User: The target is the PduH protein from Carnobacteriaceae: MSIYAQKKPTINIWLDDKIDEKDIQEICYGIEEEGIPFSVAYKSSNHNAVTLSYQAALESDLLVGIGGTATEFVLHYKHLPTERFLYRLNRKQETTPRELRILGSNAAKLVKGEPFIVSSVFEKSF
The starting minibinder is: MTDEEKLKELKELVDKEADPEYSSNKENLFEKVENSDKIFEIVKELLPEYADGISVGELKKILQ

Modelled complex:
């Protein structure tokens, strides 16, 4: 029997194929600073970031997904309606390392049930 | 609103967000996002040194 089959519970970060891993480095640091495990996967699809984030959340044992495309990052949670994501960070303007780090930290705080870091850089679905 | 009224609202919002029963309840997720925006708007005006982002825990300490 292989013990390698047991999956570690993670926040799932699902990316389209247009993103370099360097583009999410600060997001990952934000999650790691909060002590929450994450995984990164590339999805060869035409899905937008809202769909990627929702599907990542569905597959996450921690119920949290981040979806990334060349134009946006989206934070989602499994038990929300598909179009009712929590936060979107628009990449068309220059994003700062701080903004990316806060997105990651808030994903981890969502897992932990802690208050979000307050910032106005994010768009909401509602 | 006066600055005094804004500080009172800020303290009330921060105390609500810091409550573990409220903050850990996933039914409150959209309200938490809305409250974070309200907190940030007051912080941007009255505490601009923290306008690049601040945790609720740090705000609570400042407001004590």
């Amino acid at each position: 029997m292989s013990i390698y089959a047991q999956k570690k519970p993670t926040i799932n970060i699902w990316l389209d194929d247009k993103i370099d891993e360097k583009d999410i480095q600060e997001i990952c640091y934000g999650i790691e600073e909060e002590g929450i495990p994450f995984s990164v996967a590339y999805k060869s699809s035409n899905h937008n970031a809202v769909t990627l984030s929702y599907q990542a959340a569905l597959e996450s044992d921690l119920l949290v997904g981040i979806g990334g495309t060349a134009t946006e990052f989206v934070l989602h949670y499994k038990h929300l309606p598909t179009e009712r994501f929590l936060y979107r960070l628009n990449r068309k303007q220059e994003t700062t390392p701080r903004e990316l780090r806060i997105l990651g930290s808030n994903a981890a705080k969502l897992v932990k049930g802690e208050p979000f870091i307050v910032s106005s850089v994010f768009e909401k679905s509602f | 609103m006066t600055d005094e009224e804004k500080l009172k609202e800020l303290k009330e919002l921060v105390d609500k967000e810091a409550d573990p029963e409220y903050s850990s309840n996933k039914e409150n997720l959209f309200e938490k996002v809305e409250n974070s925006d309200k907190i940030f708007e007051i912080v941007k005006e009255l505490l601009p040194e923290y306008a690049d982002g601040i945790s609720v825990g740090e705000l609570k300490k400042i407001l004590q």

Expert: All structures and binding effects here are computed predictions, not laboratory measurements.

User: What happens to binding in the Lys32Arg variant?

Expert: It is predicted to fall sharply, so the starting design remains the running best. In the binder's third helix, either residue hydrogen-bonds to the target's Glu114 backbone and lies against Phe116. The contacts do not explain the drop.

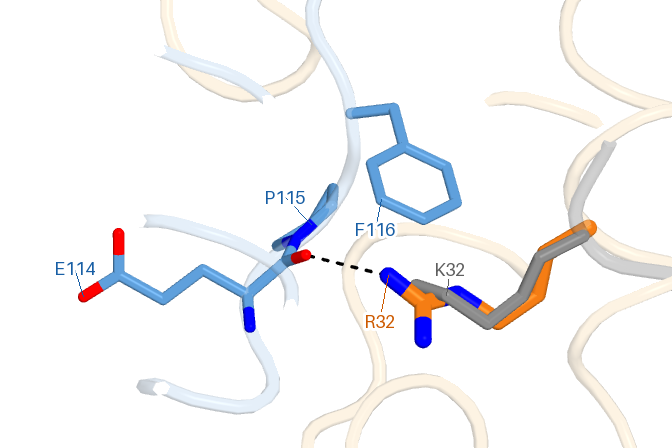
Lys32Arg beside target Glu114 and Phe116, with the old side chain gray, the new one orange and target residues blue. Each close-up shows one of several predicted models, with close polar atoms joined by dashes; only those that persist from model to model count as bonds in the text.

User: Good or bad for binding: Phe30Gln?

Expert: Bad, by prediction. This third-helix phenylalanine touches target Leu80, Arg84, Leu86 and Phe126. Glutamine hydrogen-bonds to Arg84 but loses both leucines, suggesting that a polar bond cannot replace the hydrophobic packing.

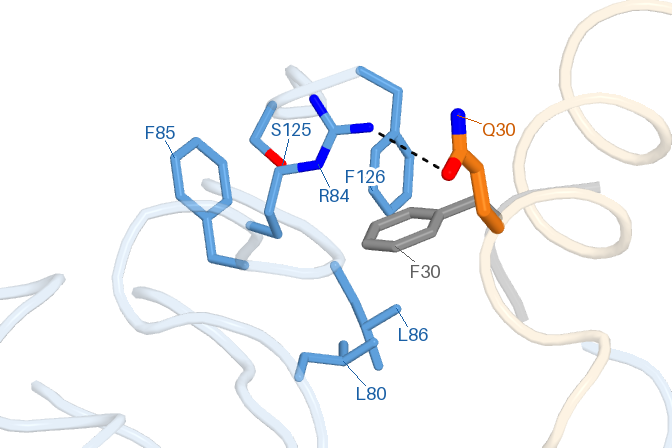
Phe30Gln near target Leu80, Arg84, Leu86 and Phe126.

User: Is the Phe40Ser variant predicted to lose affinity for the target?

Expert: No, it gains predicted affinity and becomes the running best. Phenylalanine reaches from the third helix to target Val118, Ser119 and Ser120; serine meets only Ser119. Binder Ala51 gains backbone hydrogen bonds with target Ser120, so the smaller residue may let that loop settle closer.

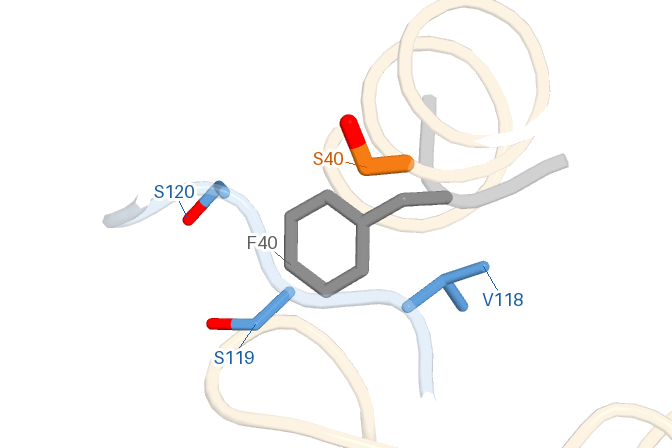
Phe40Ser beside target Val118, Ser119 and Ser120.

User: Is the Lys26Trp variant expected to bind less well than the running best?

Expert: Yes, weaker binding is predicted. Lysine, in the third helix, rests against target Tyr77 and Leu110 and hydrogen-bonds to the Leu110 backbone. Tryptophan meets Tyr77 and His79 but loses Leu110, probably because its rigid ring cannot mimic lysine's flexible reach.

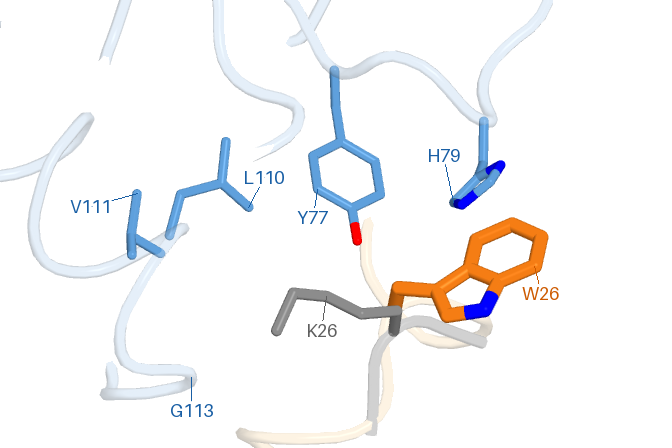
Lys26Trp near target Tyr77, His79 and Leu110.

User: What do Phe30Ile and Lys32Arg together do to affinity?

Expert: They raise predicted affinity, and both carry forward. Isoleucine keeps hydrophobic contact with target Leu80 and Phe126, while arginine preserves lysine's contacts with Glu114 and Phe116. Binder Ser23 gains a hydrogen bond to target Gly113, but that also appears in unfavorable designs. Arginine alone fares badly in the starting design and isoleucine is untested alone, so credit belongs to the pair.

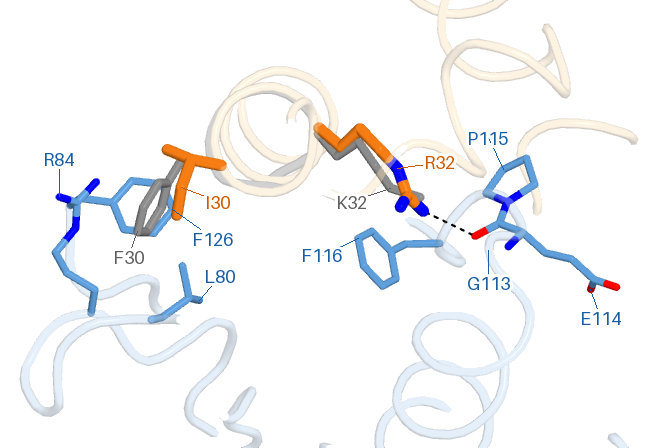
Phe30Ile and Lys32Arg near target Leu80, Glu114, Phe116 and Phe126.

User: Identify the impact of Ile30Lys with Ile54Leu on binding strength.

Expert: Predicted strength decreases greatly. Lysine loses target Leu80 and brings charge to a largely hydrophobic patch. Leucine, in a binder loop, keeps the backbone hydrogen bond with target Val118, though its shape differs. Either substitution could be responsible.

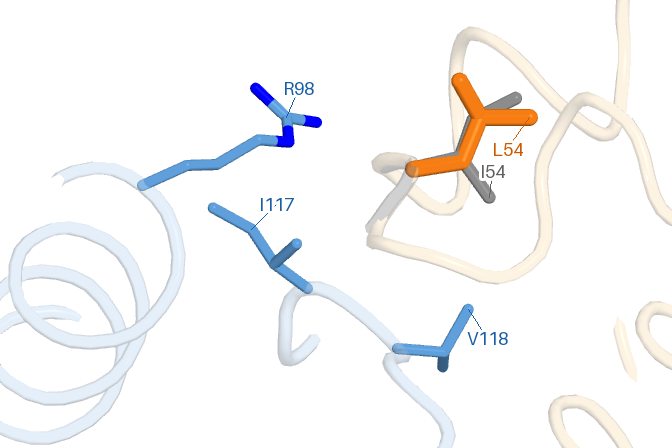
Ile54Leu near target Arg98, Ile117 and Val118.

User: What happens to binding with Ser23Asn and Ile30Tyr?

Expert: It is expected to go down. Tyrosine retains target Leu80 and Phe126 and adds a hydrogen bond to the Arg84 backbone. In the binder's second helix, however, positions 23 and 24 both lose their bonds to target Gly113. That may outweigh the gain, though this design cannot separate the effects.

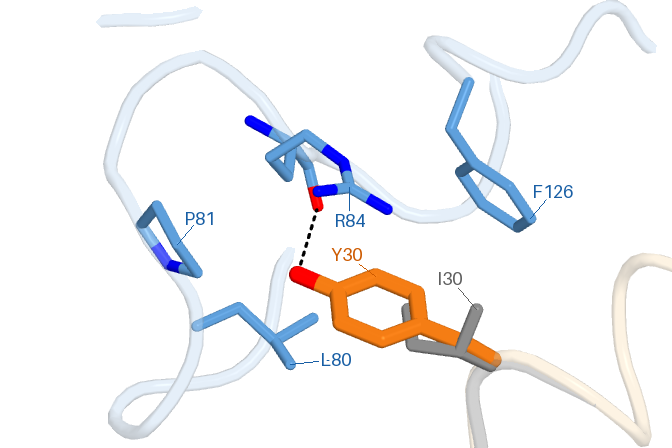
Ile30Tyr near target Leu80, Arg84 and Phe126.

User: Good or bad for binding: Ala18Ile?

Expert: Neither, by prediction, so alanine stays. Both residues only graze target Pro115 from the first helix, so the extra hydrophobic bulk probably has little to cover.

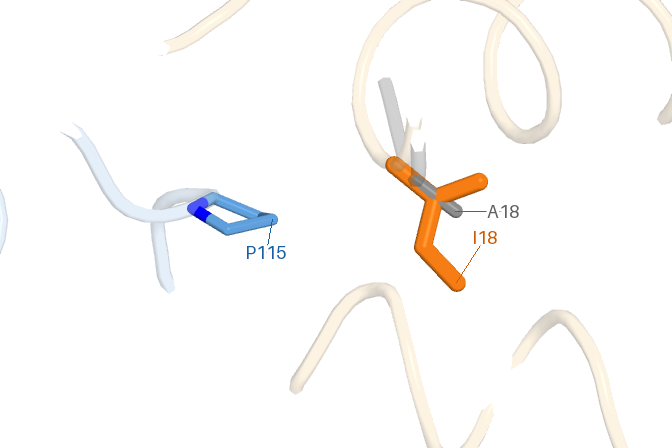
Ala18Ile near target Pro115.

User: Is the design with Lys26Asp and Arg32Val expected to lose affinity?

Expert: Yes, a large loss is predicted. The shorter side chains still touch target Tyr77 and Phe116, and aspartate hydrogen-bonds to Tyr77, but the bonds to the Leu110 and Glu114 backbones vanish, as do nearby bonds to Gly113. Neither new side chain can donate to a backbone carbonyl, a plausible cause, although their shares are unknown.

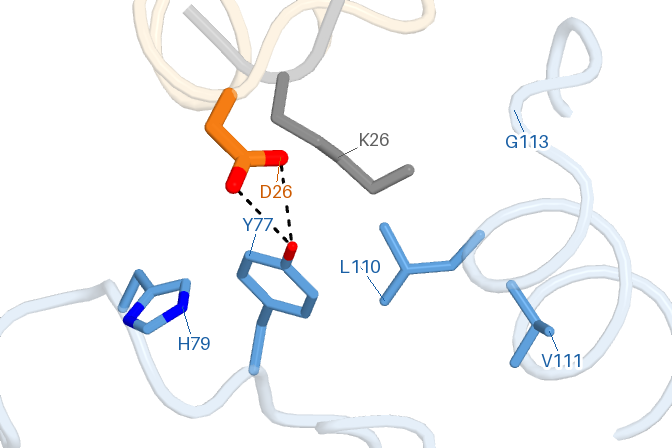
Lys26Asp near target Tyr77, Leu110 and Gly113.

User: Is the Ser40Phe variant expected to bind less well than the running best?

Expert: Yes, much weaker binding is predicted. Serine only brushes target Ser119 and Ser120, whereas phenylalanine presses against both. The reversal supports the idea that this polar loop prefers a small neighbor.

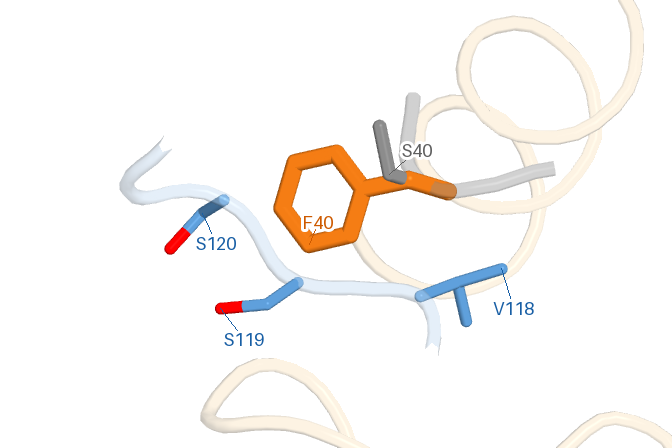
Ser40Phe beside target Val118, Ser119 and Ser120.

User: What does Ser23Leu do to affinity?

Expert: It lowers predicted affinity. Leucine touches target Glu114 and Pro115 but lacks the hydroxyl that bonds to the Gly113 backbone, and binder Ser24 loses its hold on that glycine too. As with asparagine, a larger residue seems to disrupt this close approach.

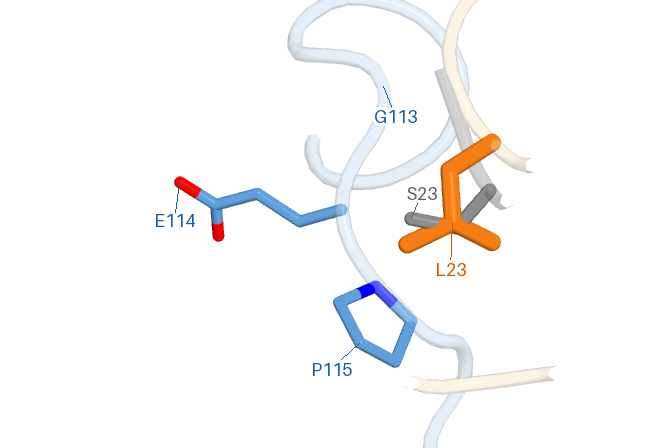
Ser23Leu beside target Gly113, Glu114 and Pro115.

User: Identify the impact of Gly57Leu on binding strength.

Expert: Computed strength increases, making this the running best. Glycine, in the fourth helix, has no consistent target contact. Leucine leans on target Pro115, and binder Val56 gains a backbone hydrogen bond with target Phe116. Covering the nonpolar proline ring may steady that pairing.

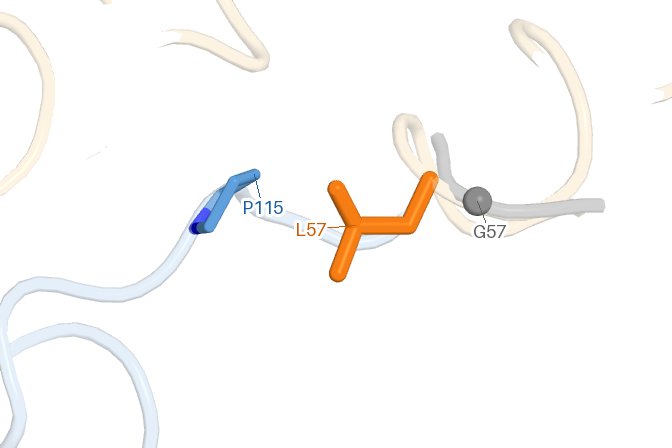
Gly57Leu beside target Pro115.

User: What happens to binding in the Glu34Thr variant?

Expert: It is predicted to stay put, and glutamate is retained. Threonine gives up this third-helix position's salt bridge to target Arg84 and most contact with Phe126, suggesting that those interactions add little overall.

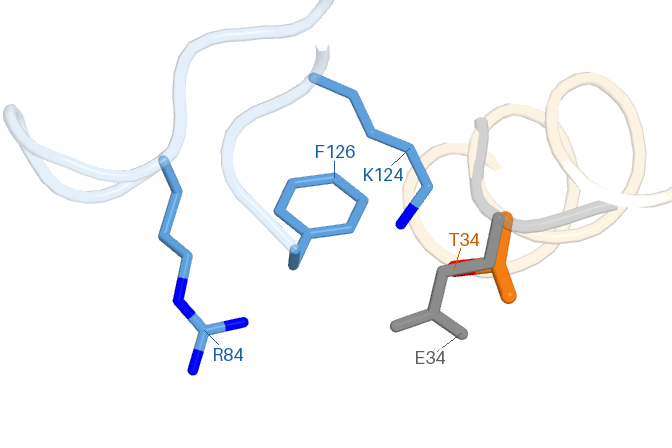
Glu34Thr near target Arg84, Lys124 and Phe126.

User: Good or bad for binding: Asp52Glu?

Expert: Neither, as modelled, so aspartate stays. This loop residue keeps its backbone hydrogen bond to target Ser119 but loses its salt bridge with Arg98. That charge pair also appears dispensable.

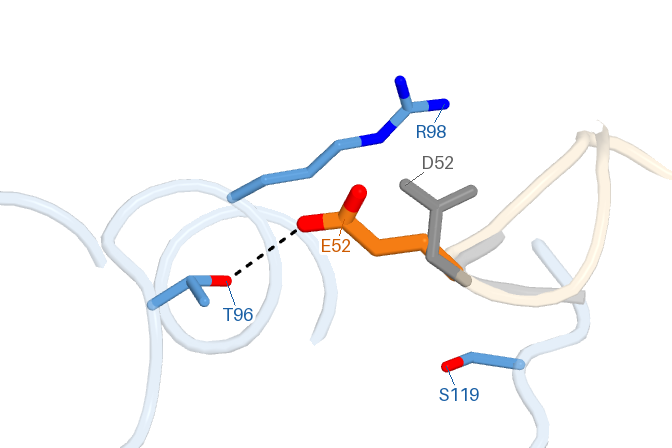
Asp52Glu near target Arg98 and Ser119.

User: Is the Ile39Trp variant expected to lose affinity?

Expert: Yes, predicted affinity drops steeply. Both residues contact target Val118 from the third helix, but with tryptophan, binder Asp52 loses its bond to target Ser119 while other bonds form. The large ring may fit poorly, though the contacts leave the size of the loss unexplained.

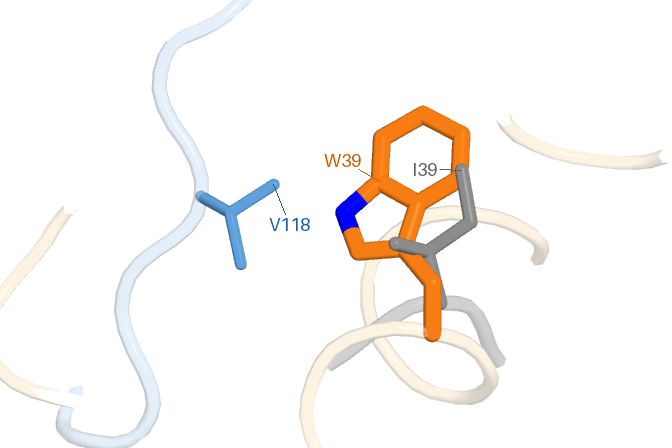
Ile39Trp beside target Val118.

User: Is the Ser55Phe variant expected to bind less well than the running best?

Expert: No, comparable binding is predicted, and serine stays. This loop serine hardly reaches the target, while phenylalanine lies against target Lys109, Pro115 and Ile117. The added contact brings no evident benefit.

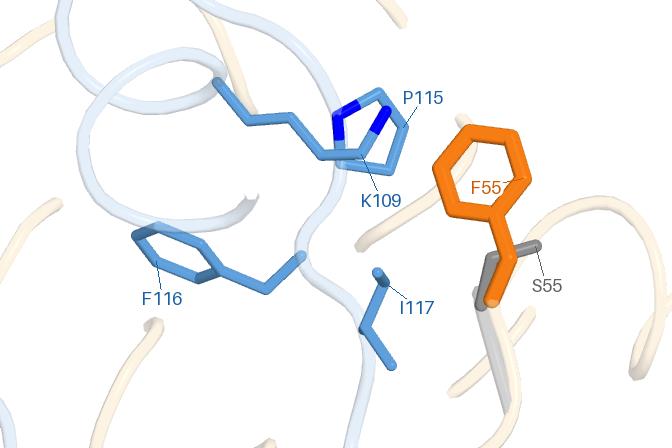
Ser55Phe near target Lys109, Pro115 and Ile117.

User: What does Gly53Gln do to affinity?

Expert: It lowers predicted affinity greatly. The backbone hydrogen bond to target Arg98 survives, but binder Ala51 loses its backbone pairing with target Ser120, and binder Ser36 its bond to target Tyr87. New bonds nearby apparently fail to compensate. Glycine may permit a loop shape that glutamine strains.

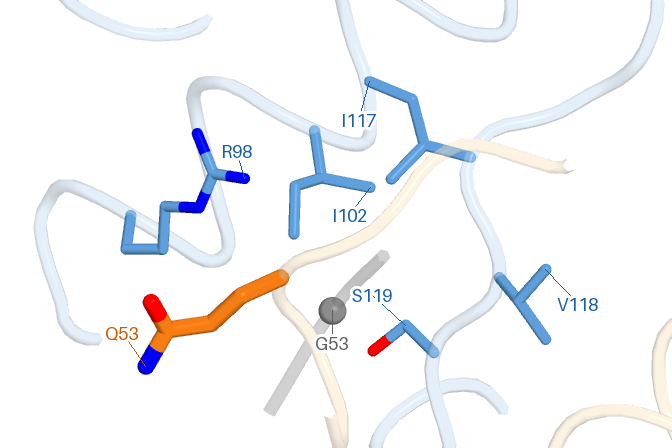
Gly53Gln near target Arg98, Ile102 and Val118.

User: Which design is best overall, and what does this target want?

Expert: The design carrying Phe30Ile, Lys32Arg, Phe40Ser and Gly57Leu, predicted to bind far better than the start: MTDEEKLKELKELVDKEADPEYSSNKENLIERVENSDKISEIVKELLPEYADGISVLELKKILQ

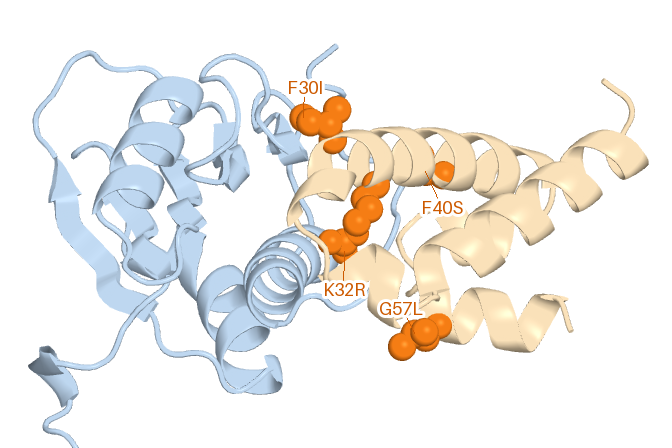
The final complex, with the target pale blue, the binder pale orange and side chains that differ from the start as orange spheres.

The predictions favor hydrogen bonds to the target's backbone between Leu110 and Ser120. These come from a small Ser23, long donors at binder positions 26 and 32, and the backbones of binder Ser24, Ala51, Ile54 and Val56. Lysine suits position 26, while arginine at 32 is favored only as part of the pair with Ile30.

They also favor hydrophobic packing: binder Leu29, Ile30 and Val33 around target Leu80 and Leu86, binder Ile39 on target Val118, and binder Leu57 on target Pro115. On the binder, they argue for keeping position 40 small and 53 glycine, and against bulk at 23, tryptophan at 26 or 39, and probably polar residues at 30. Salt bridges from 34 and 52, and larger side chains at 18 and 55, appear to matter little.